# Side-chain replacements in a minibinder against a DUF4376 protein

The target was a bacterial DUF4376 domain-containing protein.

Target sequence: MNDWTLTRIQNEWEKDCVIDDIELDRSSLQIPKLHAKYASALSHKKLALIKYENELKDTLKDKWLWFSGKLSKEEIDEKGWEFDPFNGLTVLKTDYDKFFDSDKDIRIINDKIEYLKVTIEFLSDVVSQLTWKHQTIKNIIEWRKFMAGS

Starting binder sequence: NSDDEDDEEFARFVAESISEIPDFDLDALREARSIVRDAFEAAGGESPALARFLRRASREIRRRQ

This is the structural model for those sequences.
């Protein structure tokens, strides 16, 4: 499950969401397995999101230090950045936001974050559907017991 | 065999995250601990990597308080 892209998750769910409601014994055994499968993927994506959000905070701090002239040349070289973030232009602190908004490194991290959020939203919905189906099957089994006089 | 690979892959991902614990802000660290704790309990309390993360995260949270 190392490469659970949104497309792969959607394809897996398209197959897994077909649960036989006639053979409830089999369905009852399958739902916990499916729940574990998608809950594990959800946990992985949520932890990945937290790590990227923290990376974003760190990158914003480093970019601010770079813009402000507070990184050493050694630190700038380690990041692979140009020494002068503005290529000789004079940029006011009030304009730094424009440079953050267009920064390639920040944009890449934000794109990863947004993709993860969409993936997490889908997985959350899948896990909710499995919980609902499990309760529905449980209710059907109890109804059948009642009708049978057990 | 994807269930076993998924558990091992997550455990490796969590193990890699242990060295990053000092770098998380407090809110992020609490959220990460909650996610890992839920997974640890779902695994029956048997994953050493998840247990290590939880110990390190809890210690760091206490230190910052």
């Amino acid at each position: 499950m190392n490469d659970w892209t949104l497309t792969r998750i959607q394809n897996e769910w398209e197959k897994d969401c077909v649960i036989d409601d006639i053979e409830l014994d089999r369905s009852s055994l399958q739902i916990p397995k499916l729940h574990a499968k998608y809950a594990s993927a959800l946990s992985h994506k949520k932890l990945a999101l937290i790590k990227y959000e923290n990376e974003l905070k760190d990158t914003l701090k480093d970019k601010w230090l770079w813009f402000s002239g507070k990184l050493s040349k050694e630190e700038i070289d380690e990041k692979g950045w140009e020494f002068d973030p503005f290529n000789g232009l004079t940029v006011l602190k009030t304009d730094y936001d424009k440079f953050f908004d267009s920064d390639k490194d920040i944009r890449i991290i934000n794109d990863k974050i947004e993709y993860l959020k969409v993936t997490i939203e889908f997985l959350s919905d899948v896990v909710s559907q499995l919980t609902w189906k499990h309760q529905t099957i449980k209710n059907i089994i109890e109804w059948r017991k009642f009708m049978a006089g057990s | 065999n994807s269930d076993d690979e998924d558990d091992e892959e997550f455990a490796r991902f969590v193990a890699e995250s242990i060295s990053e614990i000092p770098d998380f802000d407090l809110d992020a660290l609490r959220e990460a601990r909650s996610i890992v704790r839920d997974a640890f309990e779902a695994a029956g309390g048997e994953s050493p990597a998840l247990a290590r993360f939880l110990r390190r995260a809890s210690r760091e949270i206490r230190r910052r308080q």

All structures and binding outcomes here were computed predictions, and none was measured in an experiment.

## Round 1: Phe24Met

Phe24, in the loop between the binder's helices, rested against target Ile50, Lys51 and Asn54. The Phe24Met form was predicted to grip the target less tightly, so the starting design remained the reference, the running best on which each round built. The variant could not be placed reliably. A flexible methionine may cover this patch less well than a flat aromatic ring.

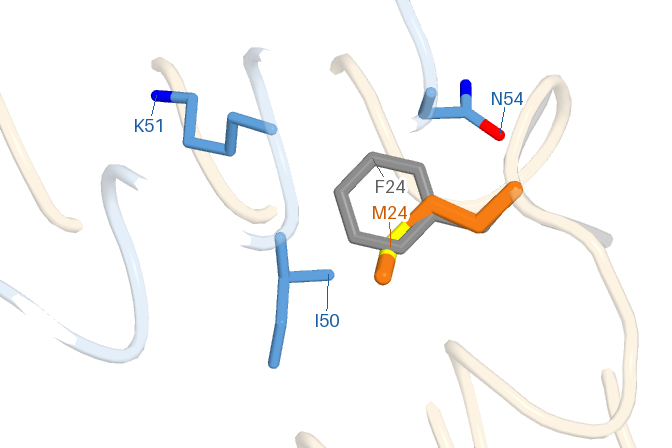
Phe24Met overlaid on the reference pose, with the old side chain gray, the new one orange, and target Ile50, Lys51 and Asn54 blue. Each close-up shows one of several predicted models, with close polar atoms joined by dashes; the text follows the consensus of the predictions, so the two can differ.

## Round 2: Val14Leu+Ala32Lys

In the binder, Val14 of helix 1 grazed target Leu47, and Ala32 of helix 2 lay against target Ile50. The predicted verdict on Val14Leu+Ala32Lys was a loss. No dependable pose emerged. A long, charged lysine may suit this hydrophobic spot poorly, though the larger leucine could also have contributed.

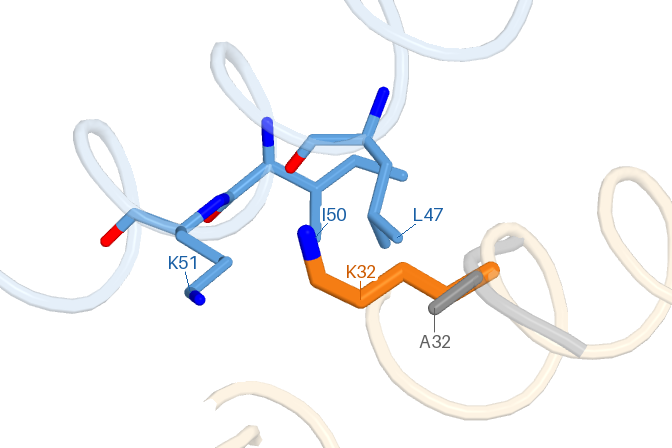
Ala32Lys overlaid on the reference pose, near target Leu47, Ile50 and Lys51.

## Round 3: Glu31Asp

Binder Glu31, in helix 2, leaned on target Ile50. With Glu31Asp present, the binder's hold was expected to stay about the same. Aspartate still reached Ile50, suggesting that the extra length was unnecessary, and binder Glu20 gained packing against target Lys51. The replacement was not kept.

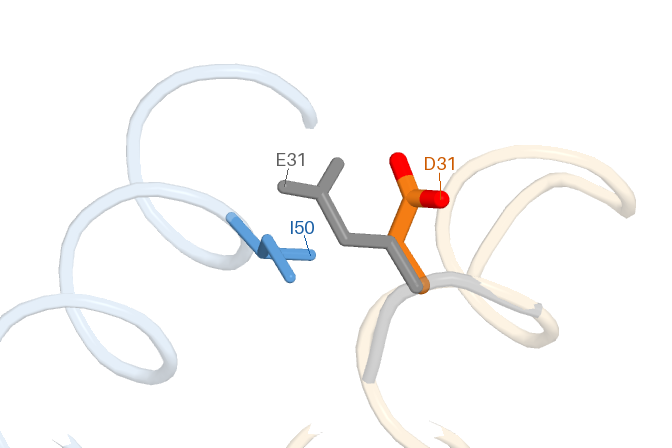
Glu31Asp beside target Ile50.

## Round 4: Asp23Lys

Binder Asp23, at the end of helix 1, made a backbone hydrogen bond to target Asn54. The Asp23Lys form was predicted to grip about as tightly as the reference, which stayed in place. Lysine only brushed Asn54, so neither that bond nor the negative charge appeared essential.

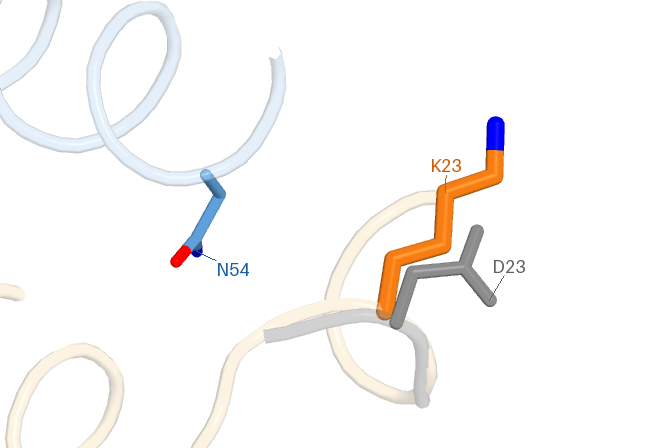
Asp23Lys beside target Asn54.

## Round 5: Asp6Trp+Phe13Ile

In binder helix 1, Asp6 touched target Met1, while Phe13 nestled among target His44, Leu47, Ala48 and Lys51. For Asp6Trp+Phe13Ile, the computed verdict was a loss. The new contacts were uncertain. Isoleucine may have underfilled the ring's space, or tryptophan may have crowded the target's N-terminus.

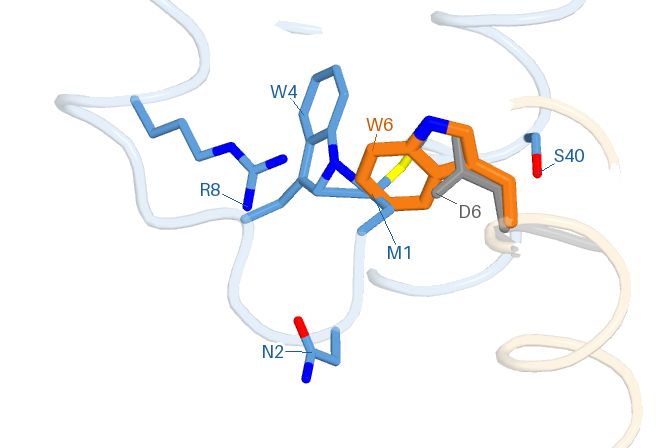
Asp6Trp overlaid on the reference pose, near target Met1, Asn2, Trp4, Arg8 and Ser40.

## Round 6: Glu9Asn+Ile35Glu

Binder Glu9, in helix 1, hydrogen-bonded to the backbone of target Met1, and binder Ile35, in helix 2, sat against target Ser43 and Lys46. With Glu9Asn+Ile35Glu present, the modelled hold loosened. No trustworthy arrangement was found. Shortening and neutralizing position 9, or putting charge into the packing site at 35, could each have been costly.

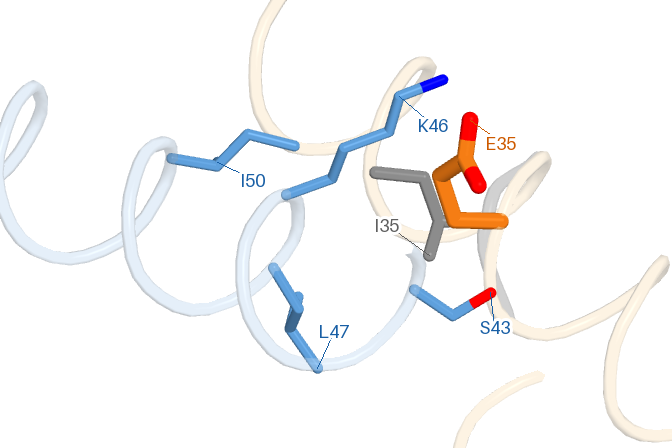
Ile35Glu overlaid on the reference pose, near target Ser43, Lys46, Leu47 and Ile50.

## Round 7: Ala39Gln

Binder Ala39, in helix 2, had no consistent contact with the target. The Ala39Gln form was predicted to grip more tightly and became the reference. Glutamine packed against target Ser43 and hydrogen-bonded to it, while binder Asp6 gained a backbone hydrogen bond to target Ser40. The longer side chain probably carried its amide across a gap that alanine could not span.

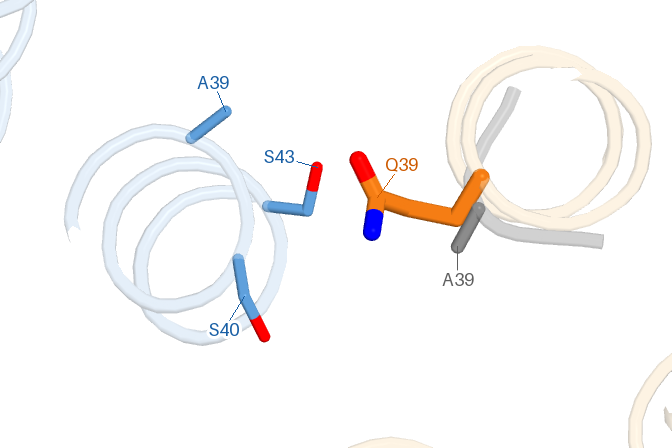
The binder's Ala39Gln with the target's Ala39, Ser40 and Ser43.

## Round 8: Glu9Gln+Glu31Gly

Binder Glu9 now rested on target His44, and binder Glu31 touched target Ile50 near the like-charged target Glu53. The predicted verdict on Glu9Gln+Glu31Gly was a loss. The pose was unresolved. Glycine should have relieved any repulsion, but it also removes packing and tends to destabilize helices. Losing the charge at position 9 may have mattered too.

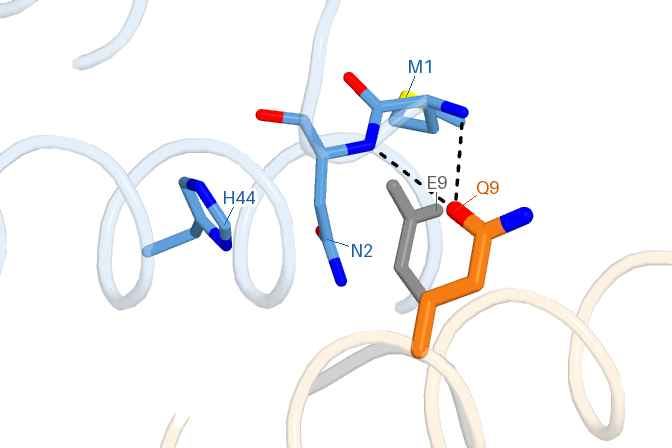
Glu9Gln with target Met1, Asn2 and His44.

## Round 9: Ser2Thr+Glu20Met

In binder helix 1, Ser2 skimmed target Lys37, and Glu20 formed a salt bridge with target Lys51. Given Ser2Thr+Glu20Met, the hold was expected to loosen. Contacts could not be assigned with confidence. Methionine cannot form a salt bridge, which offered a plausible cause, although it was never tested without the threonine.

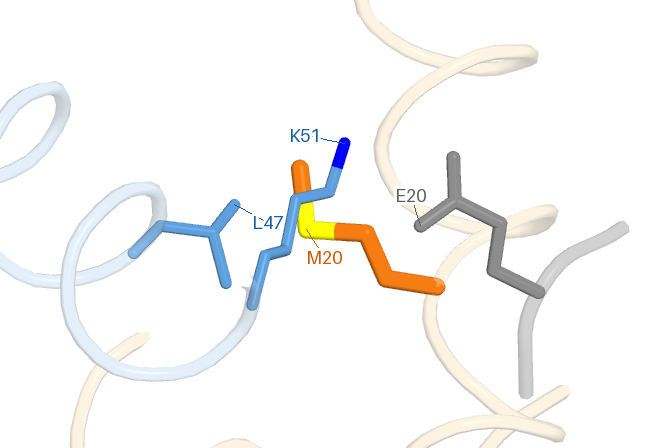
Glu20Met overlaid on the reference pose, near target Leu47 and Lys51.

## Round 10: Phe13Asn

Binder Phe13 still lay among target His44, Leu47, Ala48 and Lys51. The Phe13Asn form was predicted to grip far less tightly. It had no reliable pose, but this lone replacement tied the loss to position 13. Small, polar asparagine presumably could not cover the nonpolar surface that the ring had buried.

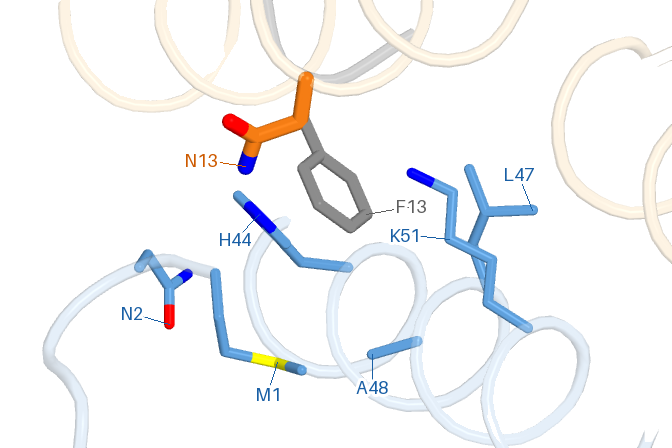
Phe13Asn overlaid on the reference pose, near target His44, Leu47, Ala48 and Lys51.

## Round 11: Phe10Arg+Glu31Tyr

Binder Phe10, in helix 1, pressed against target Ser43 and His44, while binder Glu31 met target Ile50 near Glu53. For Phe10Arg+Glu31Tyr, the computed verdict was a large loss. No convincing complex emerged. Burying arginine's charge in place of a phenyl ring was a likely penalty, though the bulky tyrosine may have shared the blame.

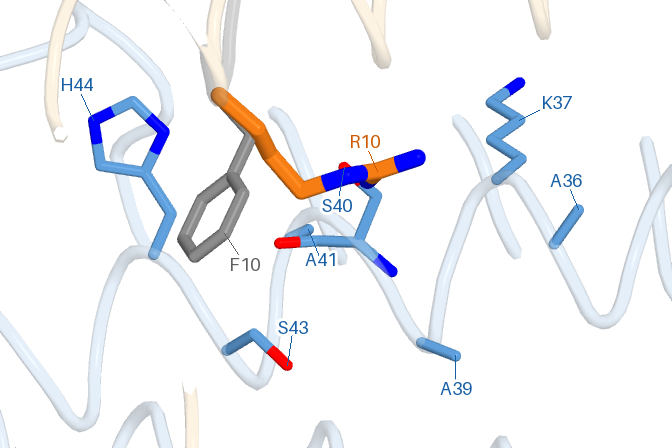
Phe10Arg overlaid on the reference pose, near target residues including Ser40, Ser43 and His44.

## Round 12: Phe13Leu+Ser17Asp

Binder Phe13 covered the patch around target Leu47, and binder Ser17, one helical turn along, hydrogen-bonded to target Lys51. With Phe13Leu+Ser17Asp present, the predicted hold loosened sharply. The binder's placement was uncertain. Aspartate could in principle pair with lysine, but it may have fitted poorly, or leucine may have been an inadequate substitute for an aromatic ring.

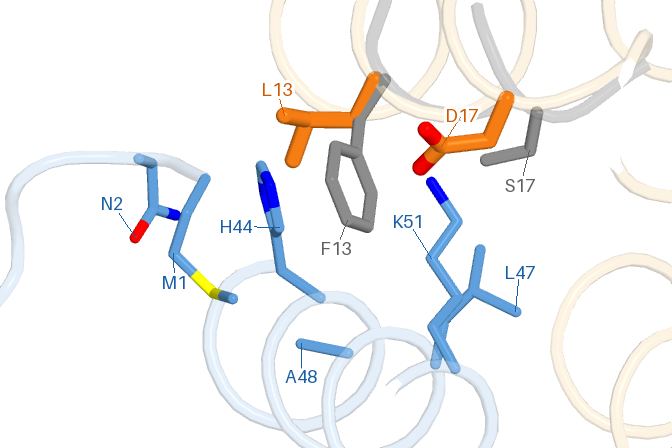
Phe13Leu+Ser17Asp overlaid on the reference pose, near target His44, Leu47, Ala48 and Lys51.

## Round 13: Glu9Ala+Ala32Ile

Binder Glu9 lay against target His44, and binder Ala32 lightly contacted target Leu47 and Ile50. The Glu9Ala+Ala32Ile form was predicted to grip much less tightly. No clear pose was available to explain this. Position 32 may have lacked room for even a hydrophobic enlargement, or position 9 may have needed its acid.

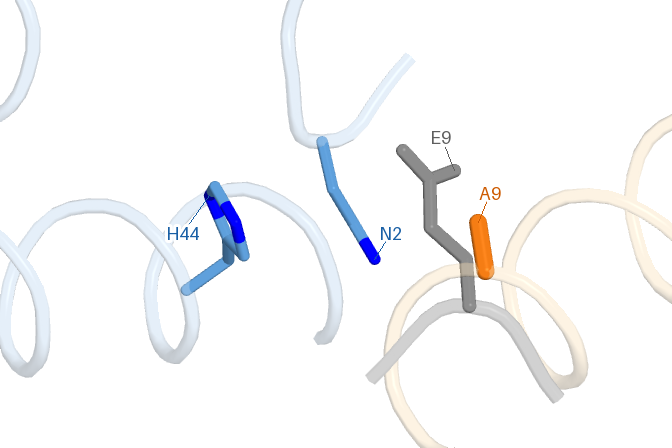
Glu9Ala with target Asn2 and His44.

## Round 14: Asp3Glu+Ile35Val

Binder Asp3, early in helix 1, touched target Lys33, and binder Ile35 met target Ser43 and Lys46. The predicted verdict on Asp3Glu+Ile35Val was a large gain, and both replacements entered the reference. Each new residue kept the same partners, so the contacts did not explain the gain, and neither replacement could be credited alone.

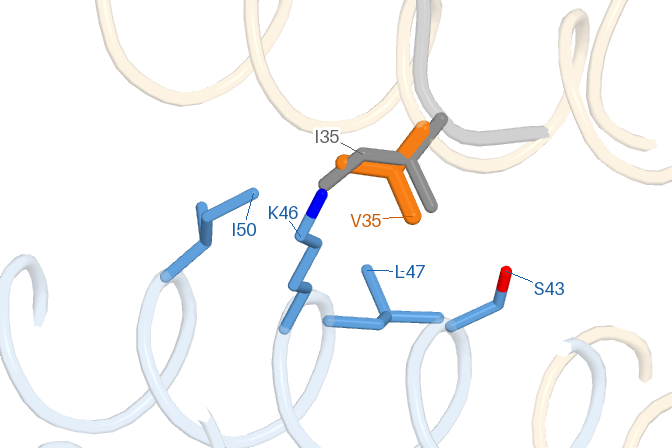
Ile35Val with target Ser43, Lys46, Leu47 and Ile50.

## Round 15: Ser2Gly+Asp6Ala

Binder Ser2 grazed target Lys37, and binder Asp6 made backbone hydrogen bonds to target Asn2 and Ser40. With Ser2Gly+Asp6Ala present, the modelled hold tightened, and this variant became the reference.

Gly2 brushed target Trp4 and Lys37, while Ala6 packed against both and kept the bond to Ser40. Binder Glu3 also gained packing against target Lys37, and binder Glu5 formed a salt bridge with target Arg8. Together, the smaller residues may have let the start of helix 1 settle closer.

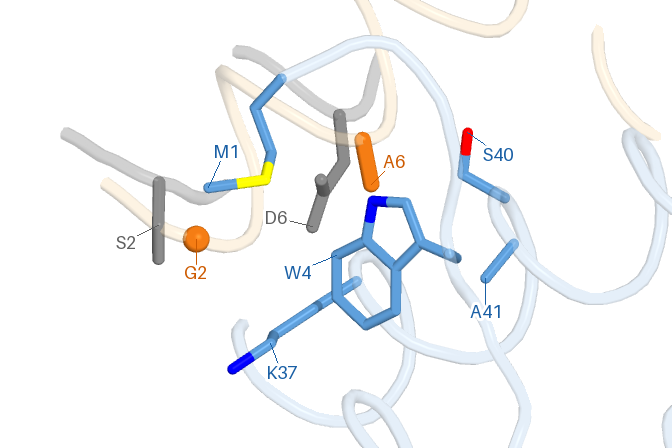
Ser2Gly+Asp6Ala with target Met1, Trp4, Lys37, Ser40 and Ala41.

## Round 16: Glu9Asp+Phe13Tyr

Binder Glu9 now hydrogen-bonded to target Trp4, and binder Phe13 remained against target His44, Leu47, Ala48 and Lys51. The Glu9Asp+Phe13Tyr form was predicted to grip about as tightly and was not carried forward. Both new residues preserved those contacts, probably because one was still an acid and the other still aromatic.

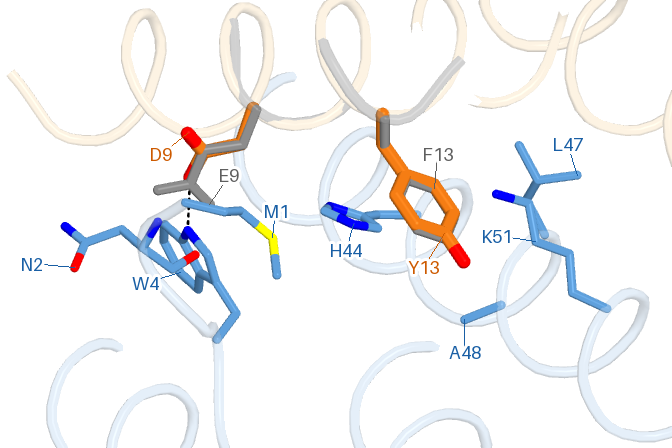
Glu9Asp+Phe13Tyr with target residues including Trp4, His44, Leu47, Ala48 and Lys51.

## Round 17: Glu9Leu+Ala32Asn

Binder Glu9 hydrogen-bonded to target Trp4, and binder Ala32 sat against target Ile50. For Glu9Leu+Ala32Asn, the computed verdict was a large loss. The variant could not be positioned confidently. Leucine's side chain cannot hydrogen-bond, and asparagine added polar bulk beside a hydrophobic residue, so either might have been responsible.

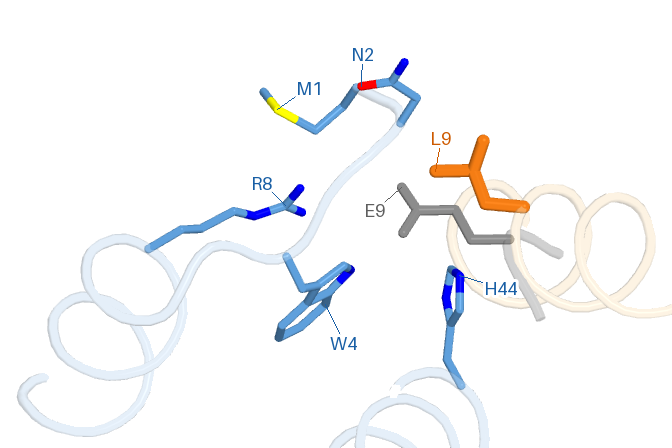
Glu9Leu overlaid on the reference pose, near target Met1, Asn2, Trp4, Arg8 and His44.

## The final design

The best design came from round 15 and carried Ser2Gly+Asp3Glu+Asp6Ala+Ile35Val+Ala39Gln. It was predicted to bind far better than the start, with a confidently modelled interface.

Final binder sequence: NGEDEADEEFARFVAESISEIPDFDLDALREARSVVRDQFEAAGGESPALARFLRRASREIRRRQ

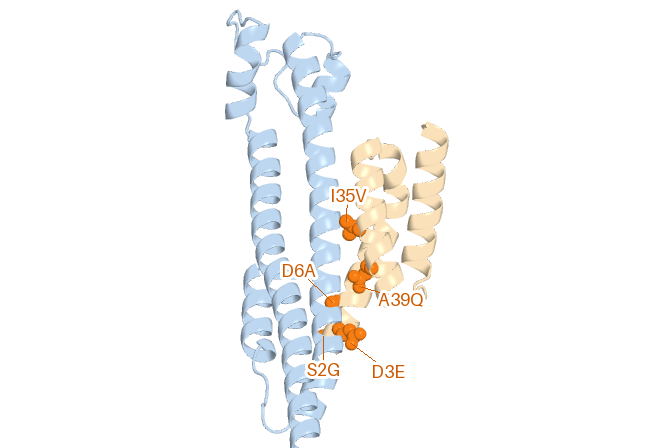
The final complex, with the target pale blue, the binder pale orange, and side chains that differ from the start as orange spheres.

## What this target wants from a binder

The predictions favored aromatic rings at binder positions 10, 13 and 24, lying along the target helix from Ser43 to Lys51. Single replacements supported this at 13 and 24, whereas position 10 was changed only in a pair. Around this core, binder Ser17 and Glu20 engaged target Lys51, binder Asp25 and Glu5 paired with target Lys57 and Arg8 respectively, and a glutamine at binder position 39 reached target Ser43.

Paired replacements, which gave less certain evidence, favored small residues at binder positions 2, 6 and 32, an acid at 9, and Glu3 together with Val35. Lysine at 23 and aspartate at 31 were tolerated. The predictions argued against removing the rings, neutralizing positions 9 or 20, enlarging position 32, or placing charge in the packing sites at 10 and 35.